# A minibinder interface on an HxlR family transcriptional regulator

A surface that mixes hydrocarbon with charge poses a chemical problem: a binder must cover the nonpolar patches without stripping water from polar groups it cannot pair. The target here, an HxlR family transcriptional regulator from Pseudomonadota, presents such a surface, formed largely by helices. All structures and outcomes described are computed, not measured.

Target sequence: MEPGSIDTDWREDCAPRRTMEIFATKWTSMILHTLHAQHGGAARNGVLLRSLPGISKKMLVQTLREMEDSGLIDRHVESTVPPAVEYSLTPLGRRFVDLVETVYAWGRANADALDQLQARATSRRNR

Starting binder sequence: SEVEEVIEEIFERLSELARKNPFVFIMGINFFFEVLSGRYRRRGKSIEDVLEEERREFEEMAEILGFSEEDRRDFEELLRLIRRLYRARQ

Modelled complex:
């Protein structure tokens, strides 16, 4: 029987995956990073969709709503024709970017430790 | 305001944890976002449910990774602050 019903712990080459799955959703941290690093803290929906390969429109909209509800971003409807929706980092969102950057830096510096943790967890389950 | 004060305390604690024990730090960030986003509500859980779940998950990791008593106290304080933030935002 495959242990495939557990998303993160079963594969030994999972260091990048474990880093992403430590966050409840990788898309939140990737959107925060993208807004901060690539777009000066603001971007339109379509730009975000193109900047994040692999995200579905449904997932993007859901994630943006969660981020808005949490106070990490603000949503603006511009009075252009046609109207455009833009998202921007709040002060709280920018502080959360700092936390995300720290996690990524830790993951890079500690990739071997993450691999060892995964191997130990797999060994415990197989006993 | 109380919300702002609690947020500042949470960030201060997380910054300290990043230097002390990166695994506790990462667990703290994940839980902070879970509560801040309200994601747990879509799973039909109360704030008390997810606090209890997080304590259980933390103890499992503490056993596996050998977290110190200081790590345990730091994490419990972080959970207390996050619960306080939740209540202040209601």

The 90-residue minibinder meets the target mainly through its first two helices. Each trial mutates the incumbent, the best design so far, and is compared with it. Mutations always refer to the binder.

## Helix 2 and its nonpolar and polar partners

Trial 1. With P22I, predicted binding improves greatly. Isoleucine, like the proline it replaces in helix 2, lies against target W106. Elsewhere, binder F33 gains contact with target E66, M67 and S70, while binder I26 leaves W106 and binder R39 loses a hydrogen bond to the target backbone. The branched side chain may seat the helix differently. P22I is carried forward.

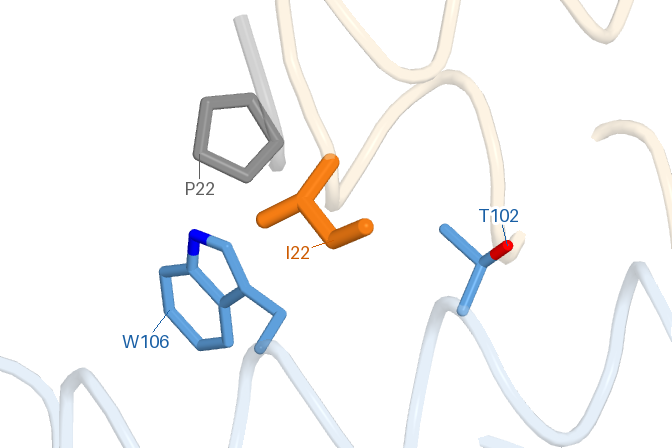
P22I with target T102 and W106; in close-ups, the old side chain is gray, the new one orange and target residues blue. Dashes in these pictures mark polar contacts in a single prediction; the text follows the consensus of the predictions, so the two can differ.

Trial 2. The N30D/F33I variant is predicted to lose affinity. In helix 2, D30 adds hydrogen bonds to the backbone of target A24 and T25. I33 keeps target T25 and T28 and picks up F96, but gives up E66, M67, S70 and L72. This pair alone cannot assign the loss to either mutation.

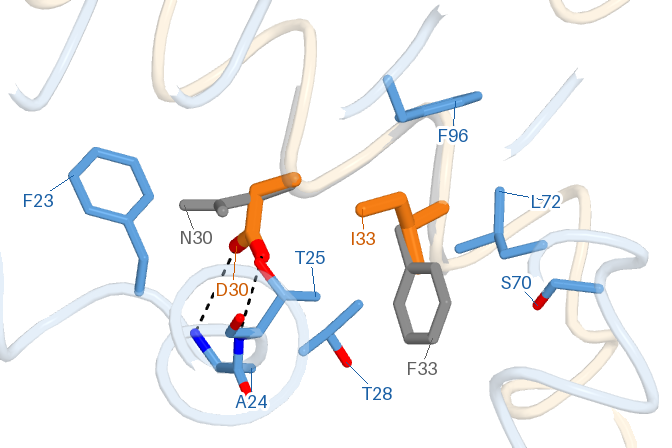
N30D/F33I with target F23, A24, T25, T28, S70, L72 and F96.

Trial 3. F33I alone seems to hurt modelled binding. The contacts at position 33 change just as in trial 2, so this mutation is enough to produce a loss. A short, branched side chain apparently cannot span the pocket that the phenyl ring fills.

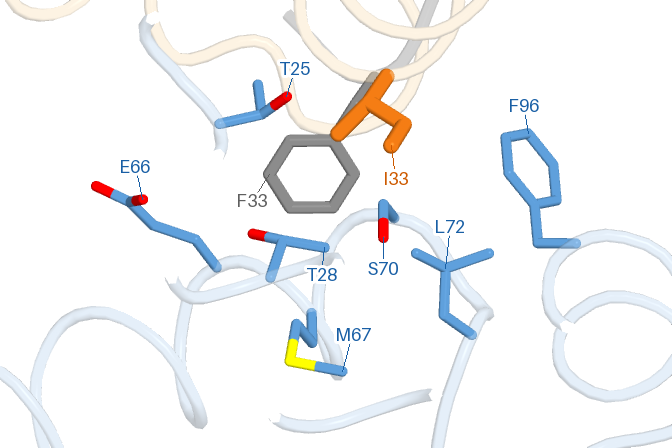
F33I with target T25, T28, E66, M67, S70, L72 and F96.

## The surface around target R95 and F96

Trial 4. The F11T/L36G variant is predicted to bind the target far worse, and no reliable complex emerges. In the incumbent, F11 of helix 1 covers target L92, R95, F96 and L99, while L36 of helix 2 meets target S70 and F96. Both mutations remove nonpolar bulk around F96, and glycine may also loosen the helix, but their shares are unresolved.

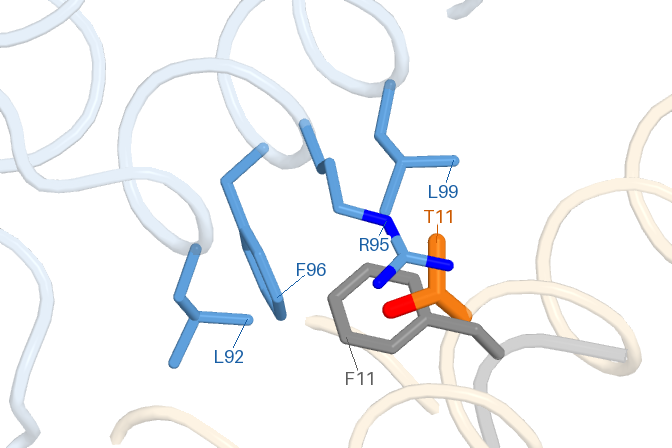
F11T with target L92, R95, F96 and L99.

Trial 5. If E8D is made, the binder is expected to bind about equally well. The shorter acid in helix 1 preserves the salt bridge to target R95, presumably because the flexible arginine can reach either. The incumbent keeps E8.

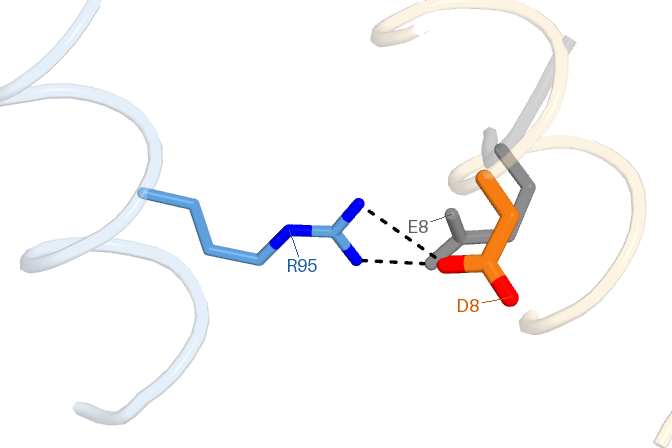
E8D with target R95.

## The length of helix 2 and its neighbors

Trial 6. The predicted outcome for I26V/N30D is a gain over the incumbent. Valine retains the packing of I26 on target F23 and V103. D30 keeps the hydrogen bond to target T25, adds one to the A24 backbone, and forms a salt bridge with R120 that neutral asparagine cannot. In helix 4, binder E57 and M61 gain contact with target R124 and R120, respectively. Charge pairing is a plausible cause, though neither mutation is tested alone. Both are carried forward.

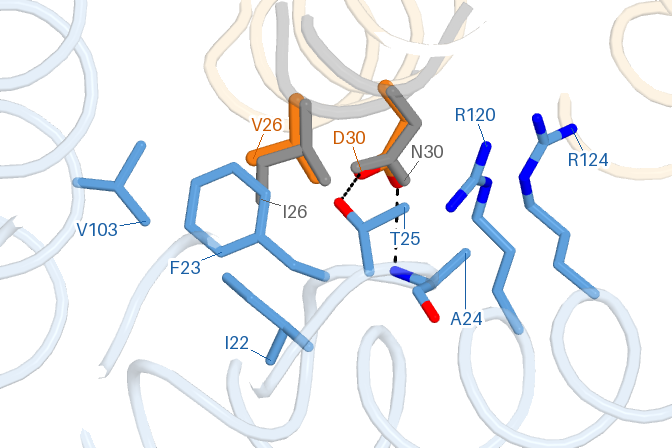
I26V/N30D with target I22, F23, A24, T25, V103, R120 and R124.

Trial 7. With L36V/E53Q, predicted binding weakens sharply. V36 still touches target S70 but no longer reaches F96, and binder F33 loses target E66, M67 and S70. In helix 4, Q53 rests against target R127, which E53 only grazes. Poorer packing is a likely cause, but removing an acid near an arginine may also matter.

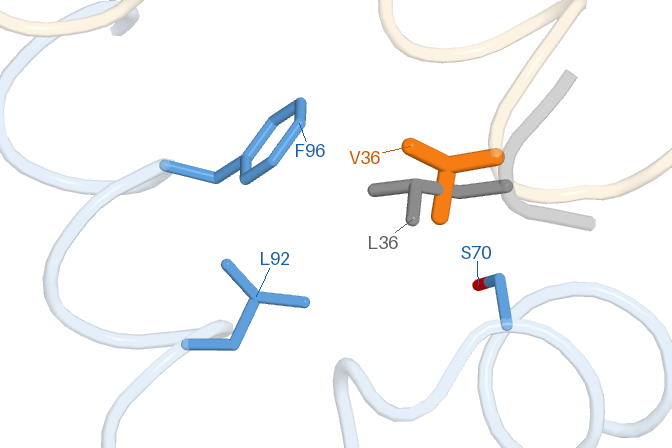
L36V with target S70, L92 and F96.

Trial 8. The M27Y/E53Q variant is expected to lose much affinity, and its placement on the target is uncertain. The incumbent's flexible M27 lies against target R120, where a rigid ring may not fit. Because E53Q appears in both this large loss and the preceding one, the tyrosine cannot be singled out.

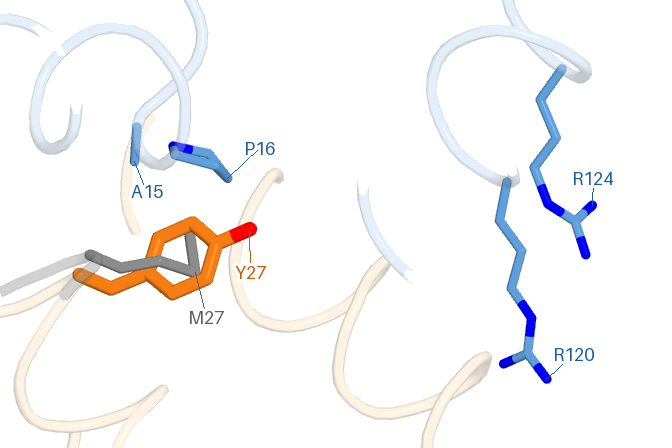
M27Y with target A15, P16, R120 and R124.

Trial 9. S37H seems to hurt predicted binding severely. Serine touches target E66, whereas histidine also packs against T28 and M67 and hydrogen-bonds to T28 and S70. Meanwhile, binder F33 loses target E66, M67 and S70 and gains F96. The imidazole appears to compete for the phenyl ring's pocket, a displacement its new bonds do not offset.

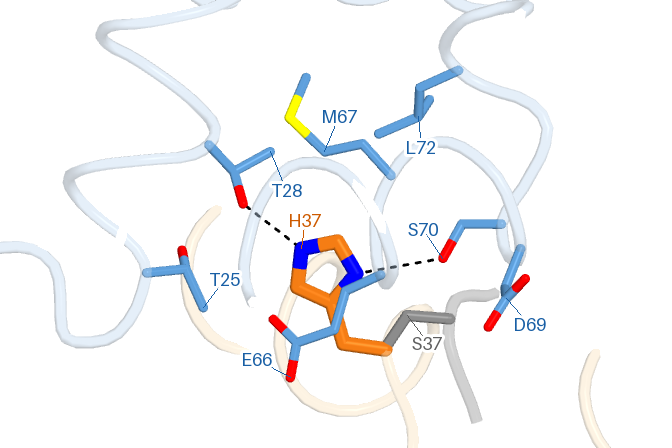
S37H with target T25, T28, E66, M67, D69, S70 and L72.

Trial 10. The E8D/F23L variant binds the target worse in the prediction. D8 still pairs with target R95. At binder position 23, leucine keeps target L117 but loses the contact that phenylalanine makes with W106. Since E8D alone changes little, the missing aromatic contact is the likelier cause.

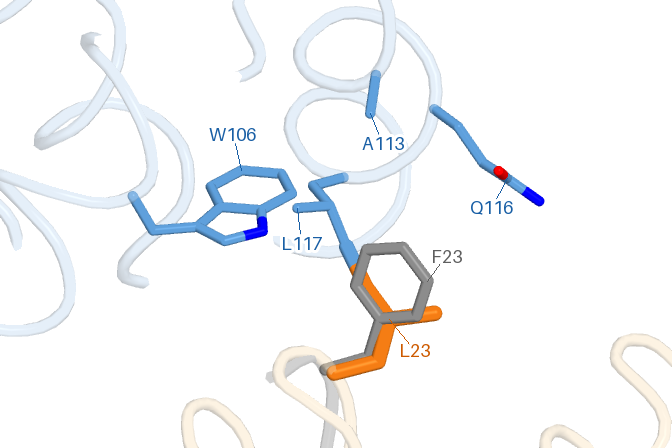
F23L with target W106, A113, Q116 and L117.

## The pocket beside target E66 and S70

Trial 11. If E4D/F33I is made, the binder is predicted to bind worse. Neither acid at position 4 of helix 1 has a lasting contact with the target. I33 gives up all of the phenyl ring's partners and packs only against target F96. New backbone hydrogen bonds involving binder D30 and S37 evidently do not compensate, consistent with trial 3.

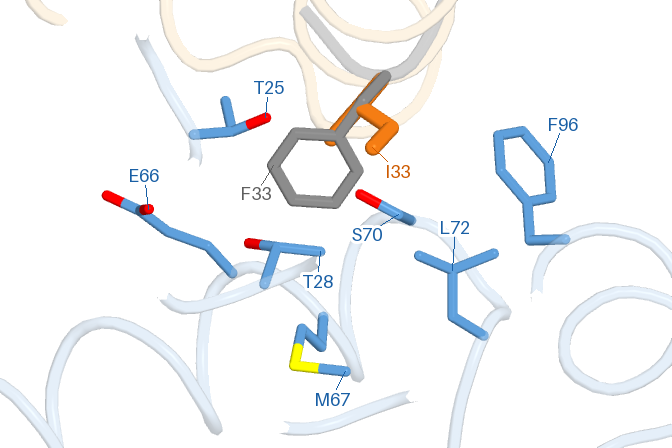
F33I with target T25, T28, E66, M67, S70, L72 and F96.

Trial 12. The computed outcome for F33Y/R39H is a wash. Y33 retains target T25, T28 and L72, hydrogen-bonds to T28, and exchanges E66, M67 and S70 for F96. In helix 3, H39 replaces the salt bridge to target E66 with a hydrogen bond. An aromatic ring and a polar partner for E66 may suffice, or opposing effects may cancel. The incumbent stands.

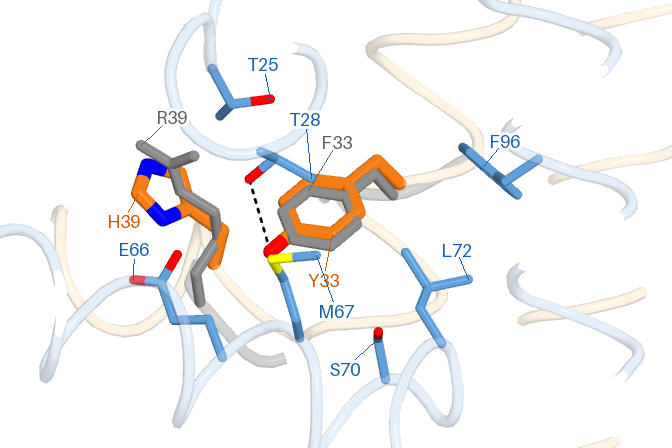
F33Y/R39H with target T25, T28, E66, M67, S70, L72 and F96.

Trial 13. With S37A, predicted binding weakens. Serine sits against target E66, while alanine only brushes E66 and S70, and binder E57 loses contact with target R124. A small hydroxyl may suit this polar rim, although the contacts explain the loss only partly.

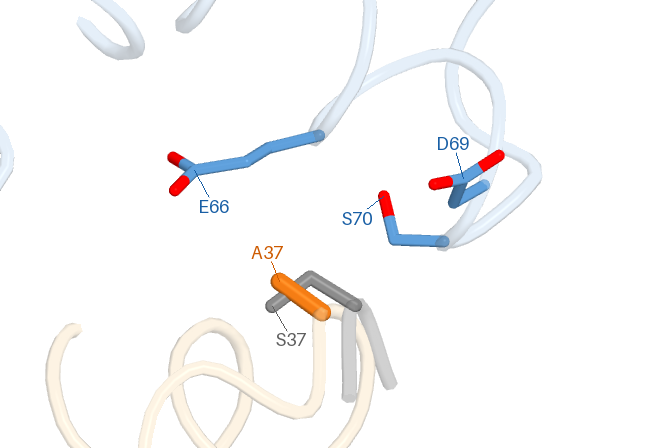
S37A with target E66, D69 and S70.

## The patch around target L99 and V103

Trial 14. The F25L/S37A variant is expected to keep roughly the incumbent's affinity. In helix 2, L25 retains target V103 but loses L99 and T102. The A37 backbone hydrogen-bonds to target S70, binder V26 reaches target I22, and binder E34 pairs with target R124. Given trial 13, F25L may offset the cost of S37A, perhaps by letting the helix resettle. Neither is retained here.

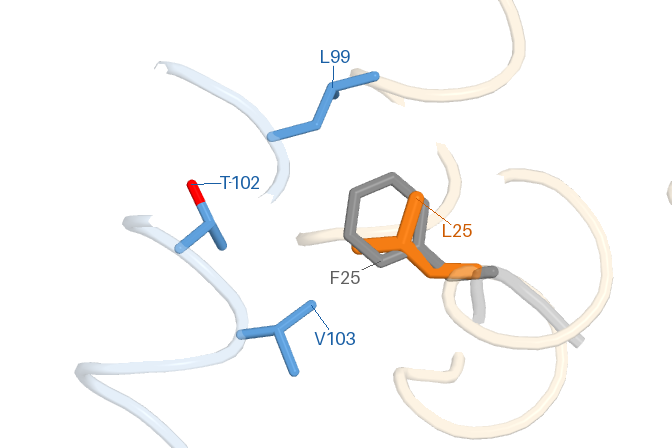
F25L with target L99, T102 and V103.

Trial 15. F25L/I29F seems to help predicted binding. L25 makes only a glancing contact with target V103. One helical turn away, F29 keeps the isoleucine's partners, target F23 and L99, and extends to F96 and V100, while binder V26 gains target I22. Moving the aromatic bulk probably fills this hydrophobic patch better, though I29F is not tested alone. Both mutations enter the incumbent.

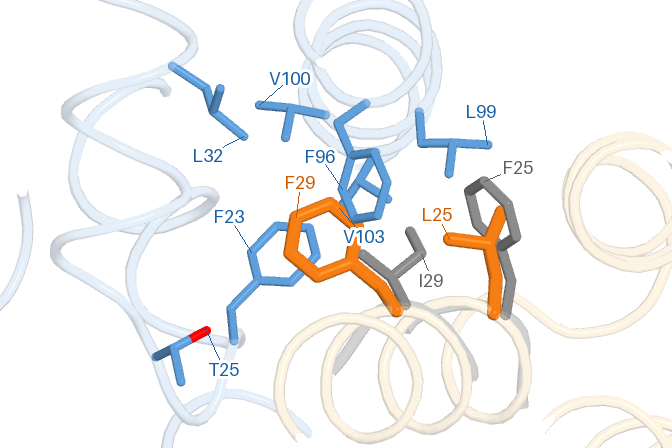
F25L/I29F with target F23, T25, L32, F96, L99, V100 and V103.

## The core and margins of the interface

Trial 16. The F33E/L65S variant is predicted to bind the target far worse. The binder shifts: E33 touches target T28 and F96 and, along with binder D30, forms a salt bridge with target K26. Binder I22, V26 and D30 all lose nonpolar contacts. In helix 4, position 65 trades slight contact with target Q116 and L117 for slight contact with P16. A carboxylate probably suits the ring's pocket poorly, but L65S may contribute.

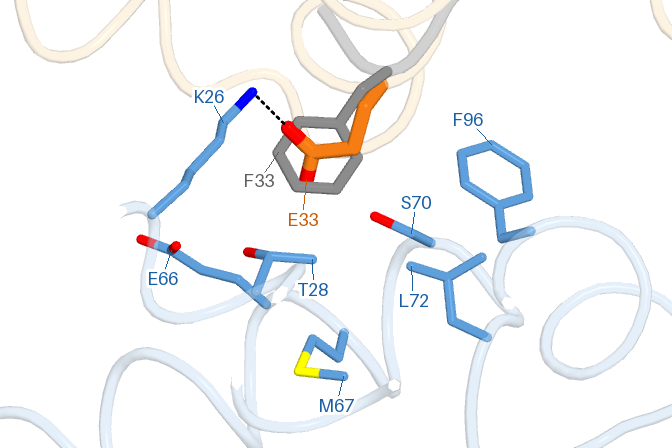
F33E with target K26, T28, E66, M67, S70, L72 and F96.

Trial 17. If S15Y is made, the binder is expected to bind worse. In helix 1, serine scarcely reaches target L99, whereas tyrosine hydrogen-bonds to its backbone. Binder L25 gains packing on target L99, T102 and V103, but binder L14 loses L99. The ring may disturb helix 1, though the contacts offer no clear explanation.

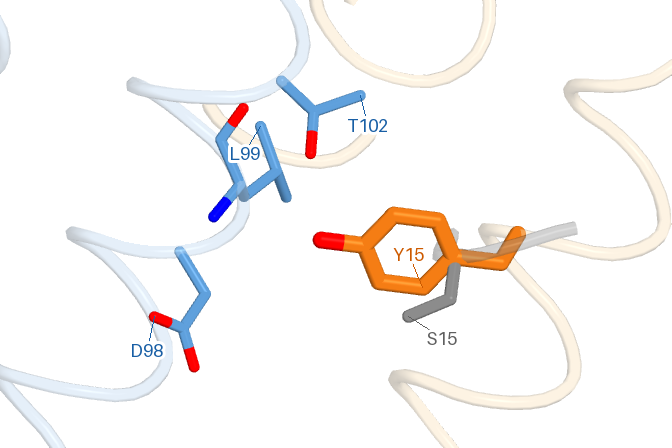
S15Y with target D98, L99 and T102.

## What the target favors

The best design combines P22I, F25L, I26V, I29F and N30D. It is predicted to bind far better than the starting design, with a confidently modelled interface.

Final binder sequence: SEVEEVIEEIFERLSELARKNIFVLVMGFDFFFEVLSGRYRRRGKSIEDVLEEERREFEEMAEILGFSEEDRRDFEELLRLIRRLYRARQ

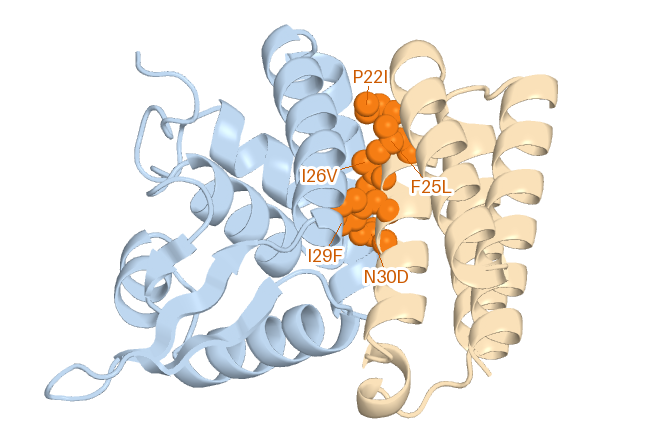
The final complex, with the target pale blue, the binder pale orange and side chains that differ from the start as orange spheres.

The predictions favor a continuous nonpolar face. Binder F11, L14, F29, F32 and L36 cover the region around target F96 and L99, while binder I22 and V26 extend that cover toward target V103 and W106. Position 33 favors an aromatic ring between target T28, M67 and L72, with a small serine nearby at binder position 37. Phenylalanine is also preferred at binder position 23, beside target L117, whereas leucine serves at 25 when paired with F29.

Complementary charges border this face. Either acid at binder position 8 pairs with target R95, and binder R39 and R42 pair with target E66. Binder D30 and E57 face the target's R120, R124 and R127 cluster, with D30 pairing with R124 in the final model.

The predictions disfavor isoleucine at binder position 33 and bulky rings at 15 or 37, even when these add hydrogen bonds. Evidence from paired mutations also argues, less directly, against shrinking 11 or 36, placing an acid at 33, introducing tyrosine at 27, or neutralizing E53.